# Fitting a minibinder to a MoaD/ThiS family protein

A surface that mixes hydrophobic side chains with charged groups and exposed backbone poses a double problem. A binder must cover the greasy parts closely while leaving the polar parts either paired or open to water. Here that surface belongs to a MoaD/ThiS family protein from a Kiritimatiellia bacterium, and the binder has 66 residues. All structures and binding outcomes below are computed, not measured.

Target sequence: MTIQLQIPPRVAAGIGCDPGLRIDDAKSLREMRGSVAHQWPALAGRLWADDGGSRPQIRWFVNGIDSRYLHQMDTRLFDGDLVVVIPETLWDE

Starting binder sequence: SSEFVGIARPKDPKDKNKLAKILFFGNKIFVVVIENGRPLTLHQAKDEEELMEVLKSLGVDEVEYV

Computed backbone of the complex, before any changes:
Amino acid sequence: MTIQLQIPPRVAAGIGCDPGLRIDDAKSLREMRGSVAHQWPALAGRLWADDGGSRPQIRWFVNGIDSRYLHQMDTRLFDGDLVVVIPETLWDE
Amino acid sequence: SSEFVGIARPKDPKDKNKLAKILFFGNKIFVVVIENGRPLTLHQAKDEEELMEVLKSLGVDEVEYV
């Protein structure tokens, strides 16, 4: 089971990773935090809040749908799903 | 490279509350559809041809690049 996680290129550059990541064995947005933290600990801190929830300054899209209109961090993930993280600043300006 | 490259607005007056923002994330193109100031959906385009198809489906024939 593999999830495609696309993060902003500037975030990826700051972490030192590819902006297109493949995440194995995450069954929800919440579970994905653990998988990301295992390989990229600093990235997990950038993407999830300290309590494991979403950060208010970013949006999570799952297969093109904003997760706030799904089940937020409990949104289920399936093999081949595309998860895109977009910073709030890209649409408020 | 810039992550935000353009804004597109539908021509139809009934769609005046809609806006599409075009984002360049590495070698990928994303279109975020915003309605009444709220991001609702995201579309991926693999190249400029597919981008124009997405924009056409939104009623857009012109992009303002920034």

Each mutant is built on the best design so far, initially the starting binder, and compared with it. Substitutions are always in the binder, and the partners they contact belong to the target.

## L23V + K28L + P39L

Binder Leu23 rests on target Ile86 and Leu90, Lys28 on Gln6, and Pro39 on Trp91. Swapped into the starting binder, these substitutions impair predicted binding. No reliable pose emerges, so the damage cannot be located, and the mutant is set aside.

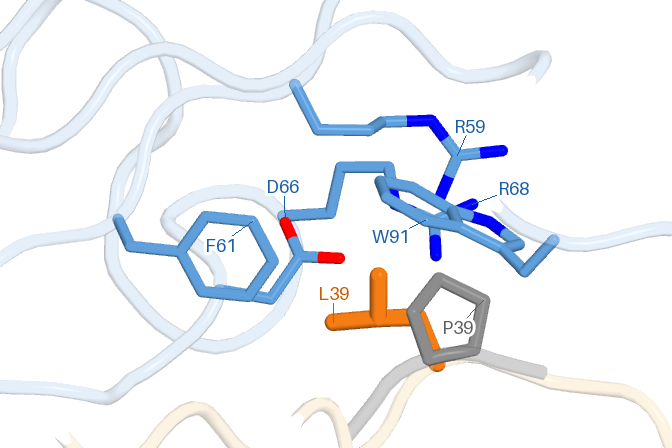
P39L near target Arg59, Phe61 and Trp91, with the old side chain gray, the new one orange and target residues blue. Here and below, any dashes link polar atoms that lie close in one sampled model; the text counts only contacts that most of the models share.

## P39K

Pro39, in the binder's fourth strand, lies against target Trp91. The predicted consequence of P39K is greatly strengthened binding, making this the best design so far. Lys39 packs on Tyr69, and the interface rearranges. Binder Ser1 reaches Leu90, Ser2 hydrogen-bonds to Arg10, and Phe4 meets Trp91, while Lys21, Leu23 and Phe25 lose some contacts. The gain may owe more to this reseating than to lysine itself.

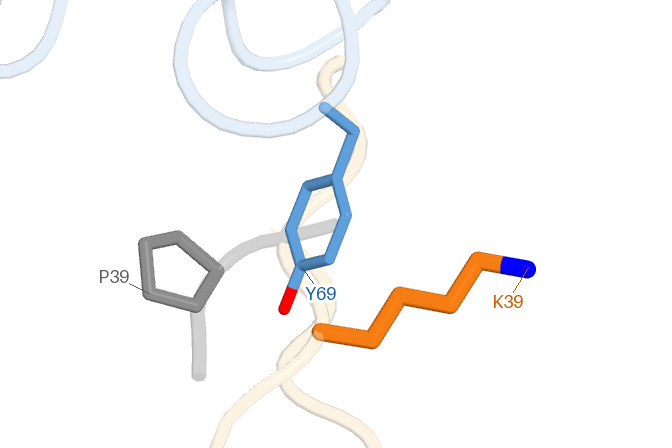
P39K beside target Tyr69, with the old binder laid onto the new pose.

## F25V + K39R

Phe25, in the second strand, spans target Gln6 through Pro9 and Leu90, while Lys39 touches Tyr69. When this pair is modeled, the complex is strongly destabilized, and neither substitution is kept. There is no trustworthy pose. Replacing a broad ring with small valine is a plausible cause, although Arg39 may contribute.

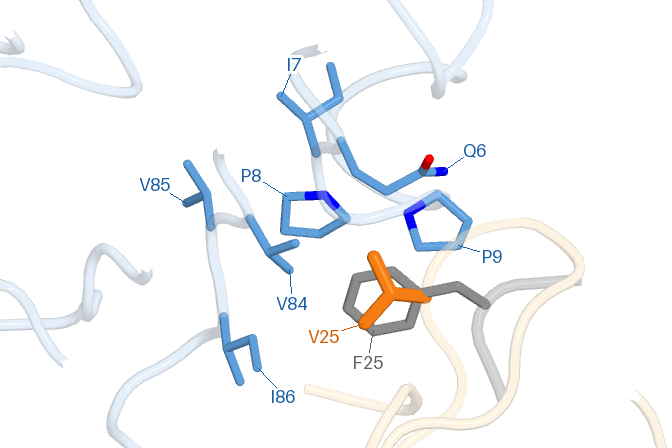
F25V near target Ile7, Pro8, Pro9 and Ile86.

## F4L + L23I + F24R

Phe4, in the first strand, contacts target Leu90 and Trp91. Leu23 contacts Ile86 and Trp91, and Phe24 has no lasting partner. Carrying these substitutions, the modeled complex appears less stable, so they are dropped. Leu4 only grazes Leu90, Ile23 sits on Ile86 and Leu90, and Arg24 finds no partner. Lost aromatic packing at position 4 is one possible explanation.

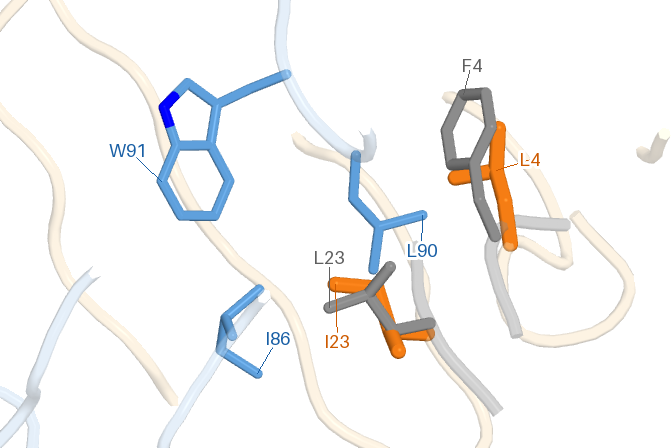
L23I and F4L beside target Ile86, Leu90 and Trp91.

## I7V + L40V

Ile7 has no regular target contact, whereas Leu40, in the fourth strand, lies against Arg59, Phe61 and Asp66. Introducing I7V + L40V is expected to lower binding sharply, and the pair is discarded. Val40 retains only Phe61. Despite gains elsewhere, binder Ser1, Ser2 and Phe4 lose their newly acquired contacts, suggesting that this particular arrangement is disturbed.

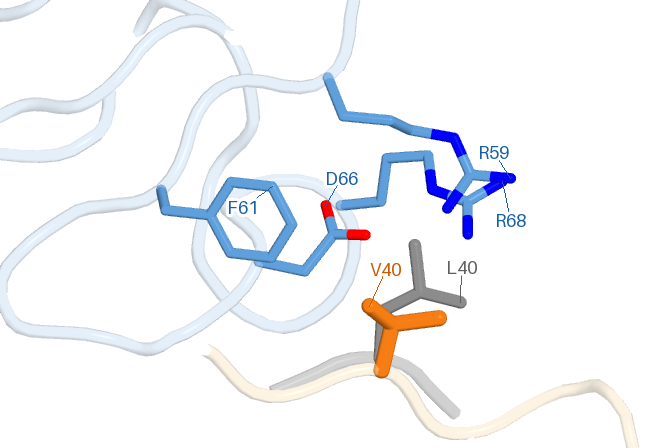
L40V near target Arg59, Phe61 and Asp66.

## F4L

Phe4 covers target Leu90 and Trp91. If F4L alone were made, binding would probably be compromised, according to the model, so phenylalanine stays. Leu4 loses Trp91 and merely brushes Leu90. Leucine is also hydrophobic, which suggests that the reach and flat face of the ring are what matter here.

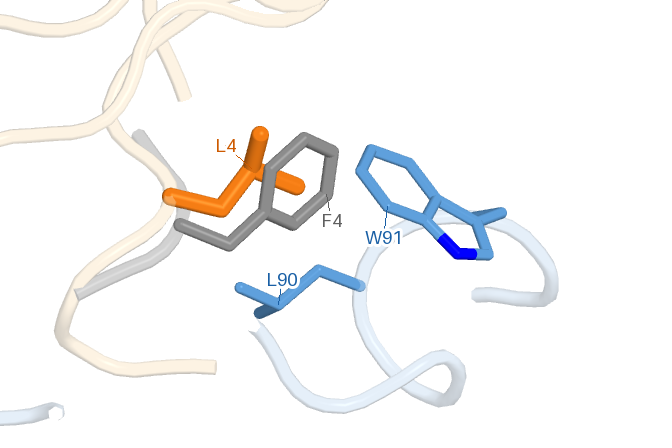
F4L beside target Leu90 and Trp91.

## S2E

Ser2, near the binder's N-terminus, hydrogen-bonds to target Arg10. Swapped into the best design so far, S2E impairs predicted binding and is not adopted. Glu2 lies along Pro8, Pro9, Arg10 and Leu90, bonding to the Arg10 backbone without forming a salt bridge. Binder Glu3 loses its own hold on Pro9 and that backbone, so the new contacts may simply displace existing ones.

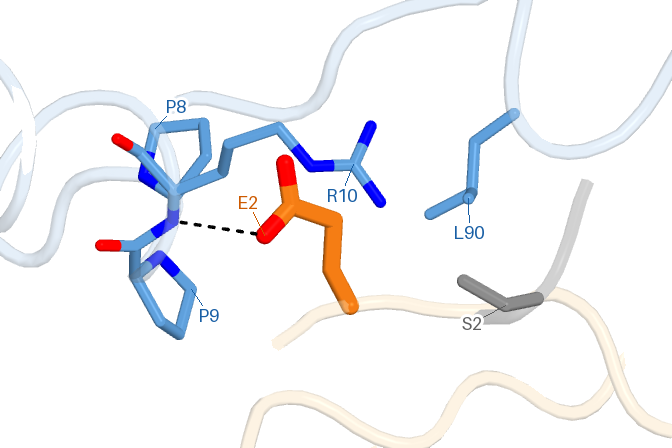
S2E near target Pro8, Pro9, Arg10 and Leu90, with the old binder laid onto the new pose.

## S2E + I34F + K39P

Ser2 bonds to target Arg10, Ile34 in the third strand has no stable partner, and Lys39 touches Tyr69. The computed consequence of this combination is strengthened binding, and it becomes the best design so far. Phe34 packs on Trp91, the restored Pro39 meets Arg59 and Trp91, and Glu2 only skims Arg10. Binder Lys21 also gains a bond to the Trp91 backbone. Enclosing the tryptophan may explain the gain, but no single substitution can be credited.

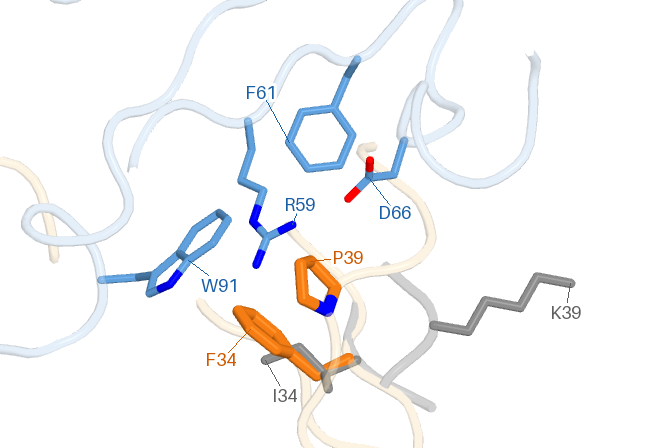
K39P and I34F near target Arg59, Phe61 and Trp91, with the old binder laid onto the new pose.

## E3A + F25W + F30Y

Glu3 grazes target Arg10 and Leu90. Phe25 covers Ile7 through Pro9, Ile86 and Leu90, and Phe30, in the third strand, contacts Gln6 and Val84. When these substitutions are modeled, the complex is greatly destabilized, and they are dropped. Ala3 brushes Leu90, and Tyr30 hydrogen-bonds to Gln6. Trp25 trades Ile7 and Leu90 for Val85 and Pro87, while binder Arg38 approaches the like-charged target Arg68. The larger ring may force a poorer fit.

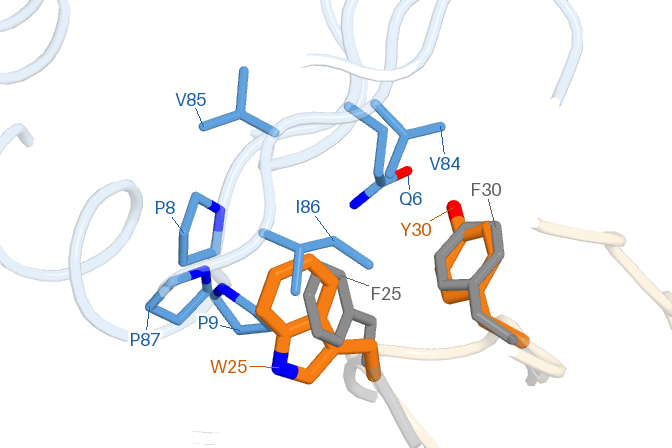
F25W and F30Y near target Gln6, Pro8, Pro9, Val84 and Ile86.

## E35R + L40V

Glu35 has no consistent target contact. Leu40 now makes a backbone-to-backbone hydrogen bond with Asp66 and packs on Tyr69. Carrying E35R + L40V, the modeled complex appears more stable, and this becomes the best design so far. Val40 keeps both interactions and Arg35 adds none, so contacts do not explain the gain. Valine may be acceptable here because position 40 has different partners than when it was changed alongside I7V.

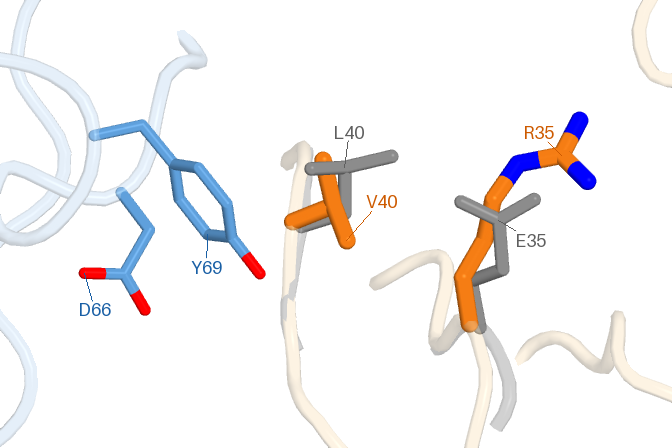
L40V and E35R, with target Asp66 and Tyr69.

## Y65W

Tyr65, in the binder's fifth strand, has no regular contact with the target. Introducing Y65W is predicted to leave binding essentially intact. Trp65 makes none either, which probably explains the indifference. With nothing gained, tyrosine stays.

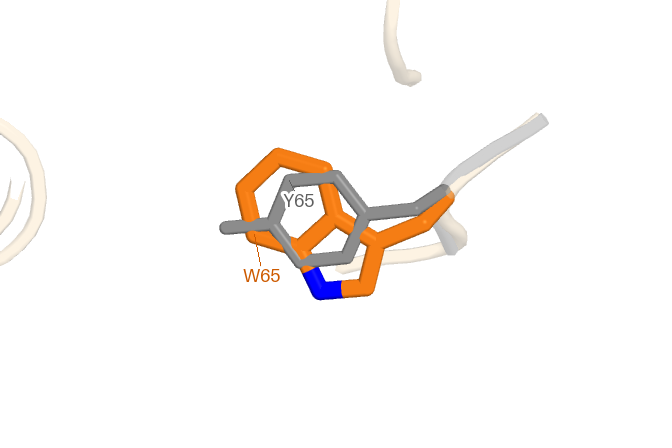
Y65W, with no target residue close enough to draw.

## E2D + V32A + L42T

Glu2 skims target Arg10, and Val32 contacts Phe61 and Trp91. Leu42, in the fourth strand, rests on Phe61 and Val84 and pairs its backbone with Gly64. If these substitutions were made, predicted binding would be severely compromised, so none is kept. No dependable pose results. Shrinking the two hydrophobic side chains around Phe61, and making one polar, could leave that ring poorly covered.

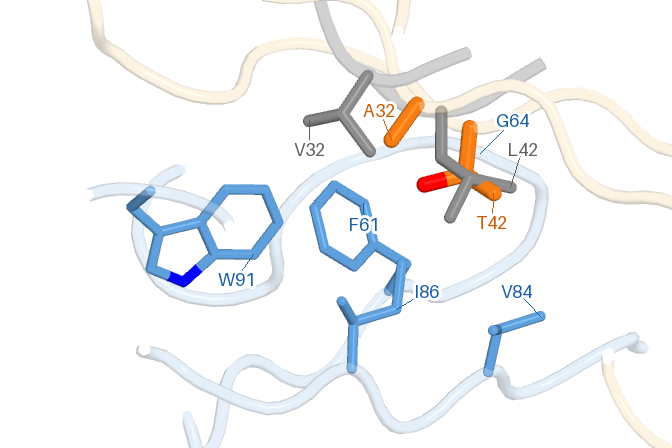
L42T and V32A near target Phe61, Gly64, Val84 and Trp91.

## L23I + F30Y

Leu23 lies against target Ile86, Leu90 and Trp91, and Phe30 against Gln6 and Val84. Swapped into the best design so far, this pair barely alters predicted binding and is not carried forward. Both new residues keep the same partners, presumably because isoleucine preserves the hydrophobic volume and tyrosine the ring.

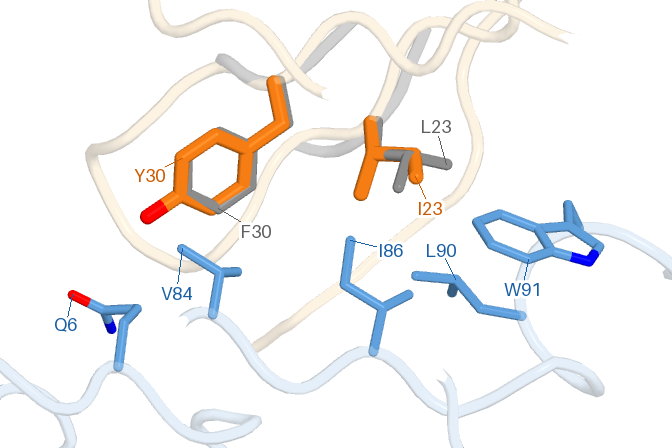
L23I and F30Y beside target Gln6, Val84, Ile86, Leu90 and Trp91.

## I7V + L19V + Y65W

None of Ile7, Leu19 and Tyr65 consistently touches the target. The expected consequence of replacing them is roughly preserved binding, and the best design so far stands. The new residues also stay out of contact. This tolerance hints that I7V was not solely responsible for the loss in its earlier pairing, though the background differs.

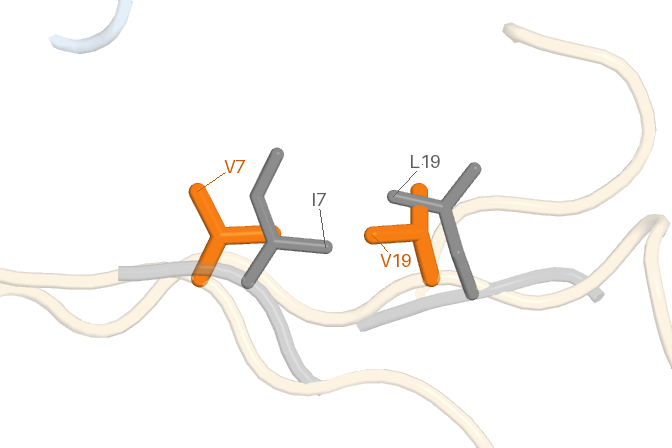
I7V and L19V, with no target residue near enough to show.

## L23W + R38E

Leu23 fits against target Ile86, Leu90 and Trp91, while Arg38 grazes Tyr69. When L23W + R38E is modeled, the complex is strongly destabilized, and the pair is discarded. Glu38 forms a salt bridge with Arg68, but Trp23 retains only Ile86. Binder Phe4 and Lys21 lose Trp91, and Val32 loses Phe61. The bulky indole probably disrupts more packing than a salt bridge can repay.

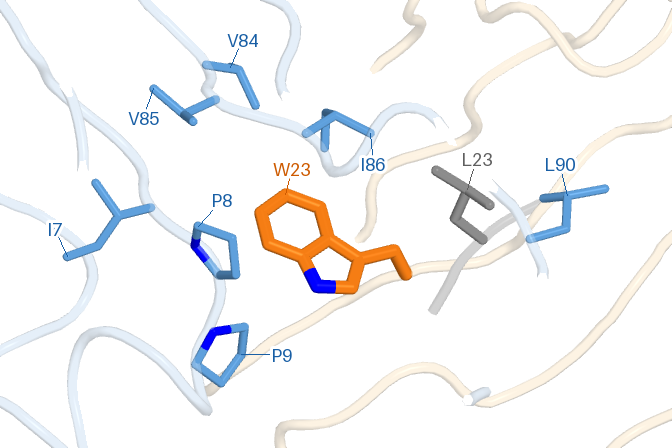
L23W near target Val84, Ile86 and Leu90.

## E2F + F30Y

Glu2 lightly touches target Arg10, and Phe30 contacts Gln6 and Val84. Carrying E2F + F30Y, the modeled complex appears far less stable, so the mutant is set aside. Phe2 settles on Leu90 while binder Leu23 loses that contact. Tyr30 loses Gln6, and Pro39 loses Phe61. Since F30Y is tolerated alongside L23I, suspicion falls on Phe2, which may compete for Leu90.

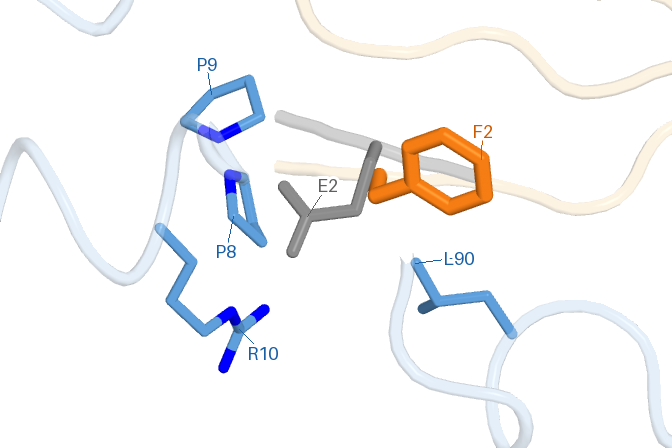
E2F near target Pro8, Pro9, Arg10 and Leu90.

## K21R + L42V

Lys21 lies against target Trp91. Leu42 contacts Phe61 and Val84, with a backbone bond to Gly64. Introducing this pair is predicted to lower binding greatly, and it is dropped. No credible pose is found. Valine, like threonine before it, may be too short at position 42, but neither is tested alone.

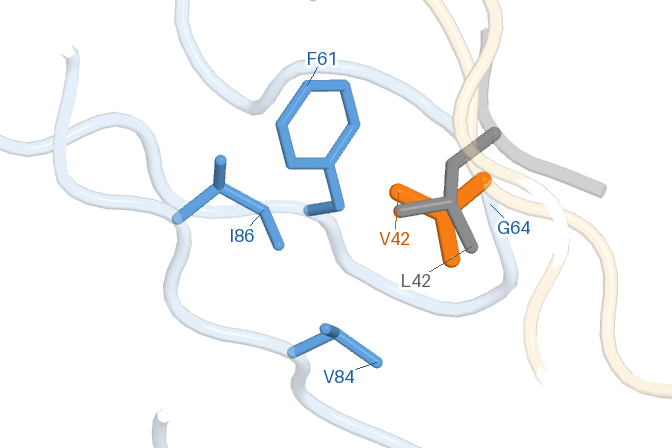
L42V near target Phe61, Gly64 and Val84.

## L23I

Leu23 contacts target Ile86, Leu90 and Trp91. If L23I alone were made, predicted binding would be nearly untouched, so leucine stays. Ile23 keeps the same partners, and binder Ser1 picks up Arg10. This position seems to care more about size than about where the side chain branches.

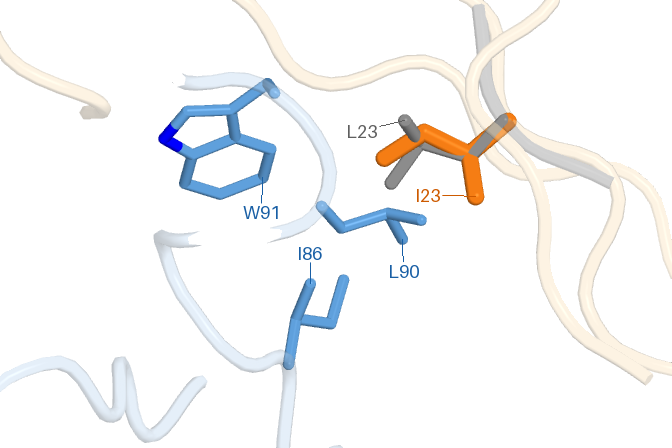
L23I beside target Ile86, Leu90 and Trp91.

## F25M

Phe25 spreads over target Ile7, Pro8, Pro9, Ile86 and Leu90. Swapped into the best design so far, F25M impairs predicted binding and is not kept. Met25 loses Ile7 and Pro8, and binder Phe4 moves from Trp91 to Glu93. A narrow, flexible chain probably covers the prolines less well than a flat ring.

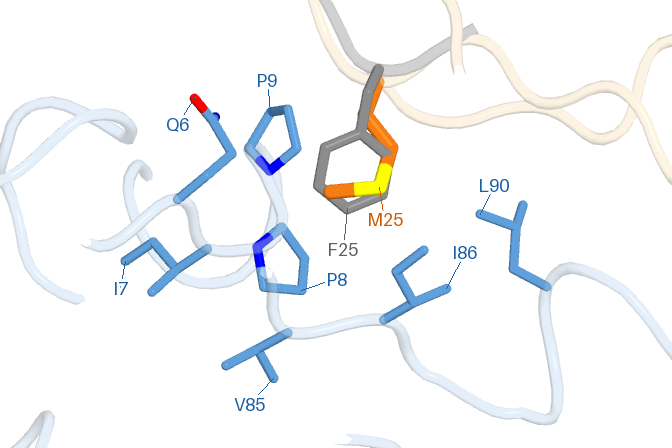
F25M near target Ile7, Pro8, Pro9, Ile86 and Leu90.

## What this target wants

The best design overall is the mutant formed by E35R + L40V. It differs from the start by S2E + I34F + E35R + L40V, with position 39 back to proline. Its modeled interface is confident, and its predicted binding is far better than the starting binder's.

Final binder sequence: SEEFVGIARPKDPKDKNKLAKILFFGNKIFVVVFRNGRPVTLHQAKDEEELMEVLKSLGVDEVEYV

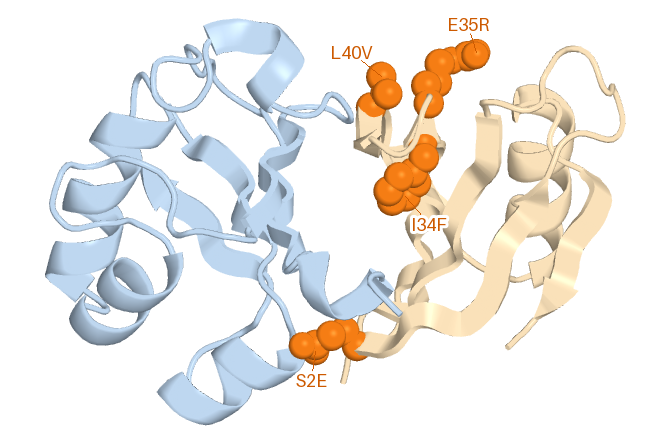
The whole final complex, with the target pale blue, the binder pale orange and side chains that differ from the start as orange spheres.

The predictions favor closely fitted hydrophobic cover. Binder position 25 does best with phenylalanine over target Ile7 through Pro9, Ile86 and Leu90. Position 23 accepts leucine or isoleucine, and position 30 an aromatic ring against target Gln6 and Val84. Target Trp91 is surrounded by binder Phe4, Lys21, Leu23, Val32, Phe34 and Pro39, with a ring preferred to leucine at position 4. Binder Leu42 and Val32 cover target Phe61. Polar anchoring comes from binder Lys28 bonding to Gln6, and from the backbones of Val40 and Leu42 pairing with Asp66 and Gly64.

The predictions disfavor smaller side chains at binder positions 4 and 25. Less certainly, since these substitutions come only in combinations, they disfavor shortening positions 32 and 42, tryptophan at 23 or 25, and phenylalanine at 2. Preferences at 39 and 40 seem to depend on the surrounding design, and an added salt bridge or hydrogen bond does not appear to make up for disturbed packing.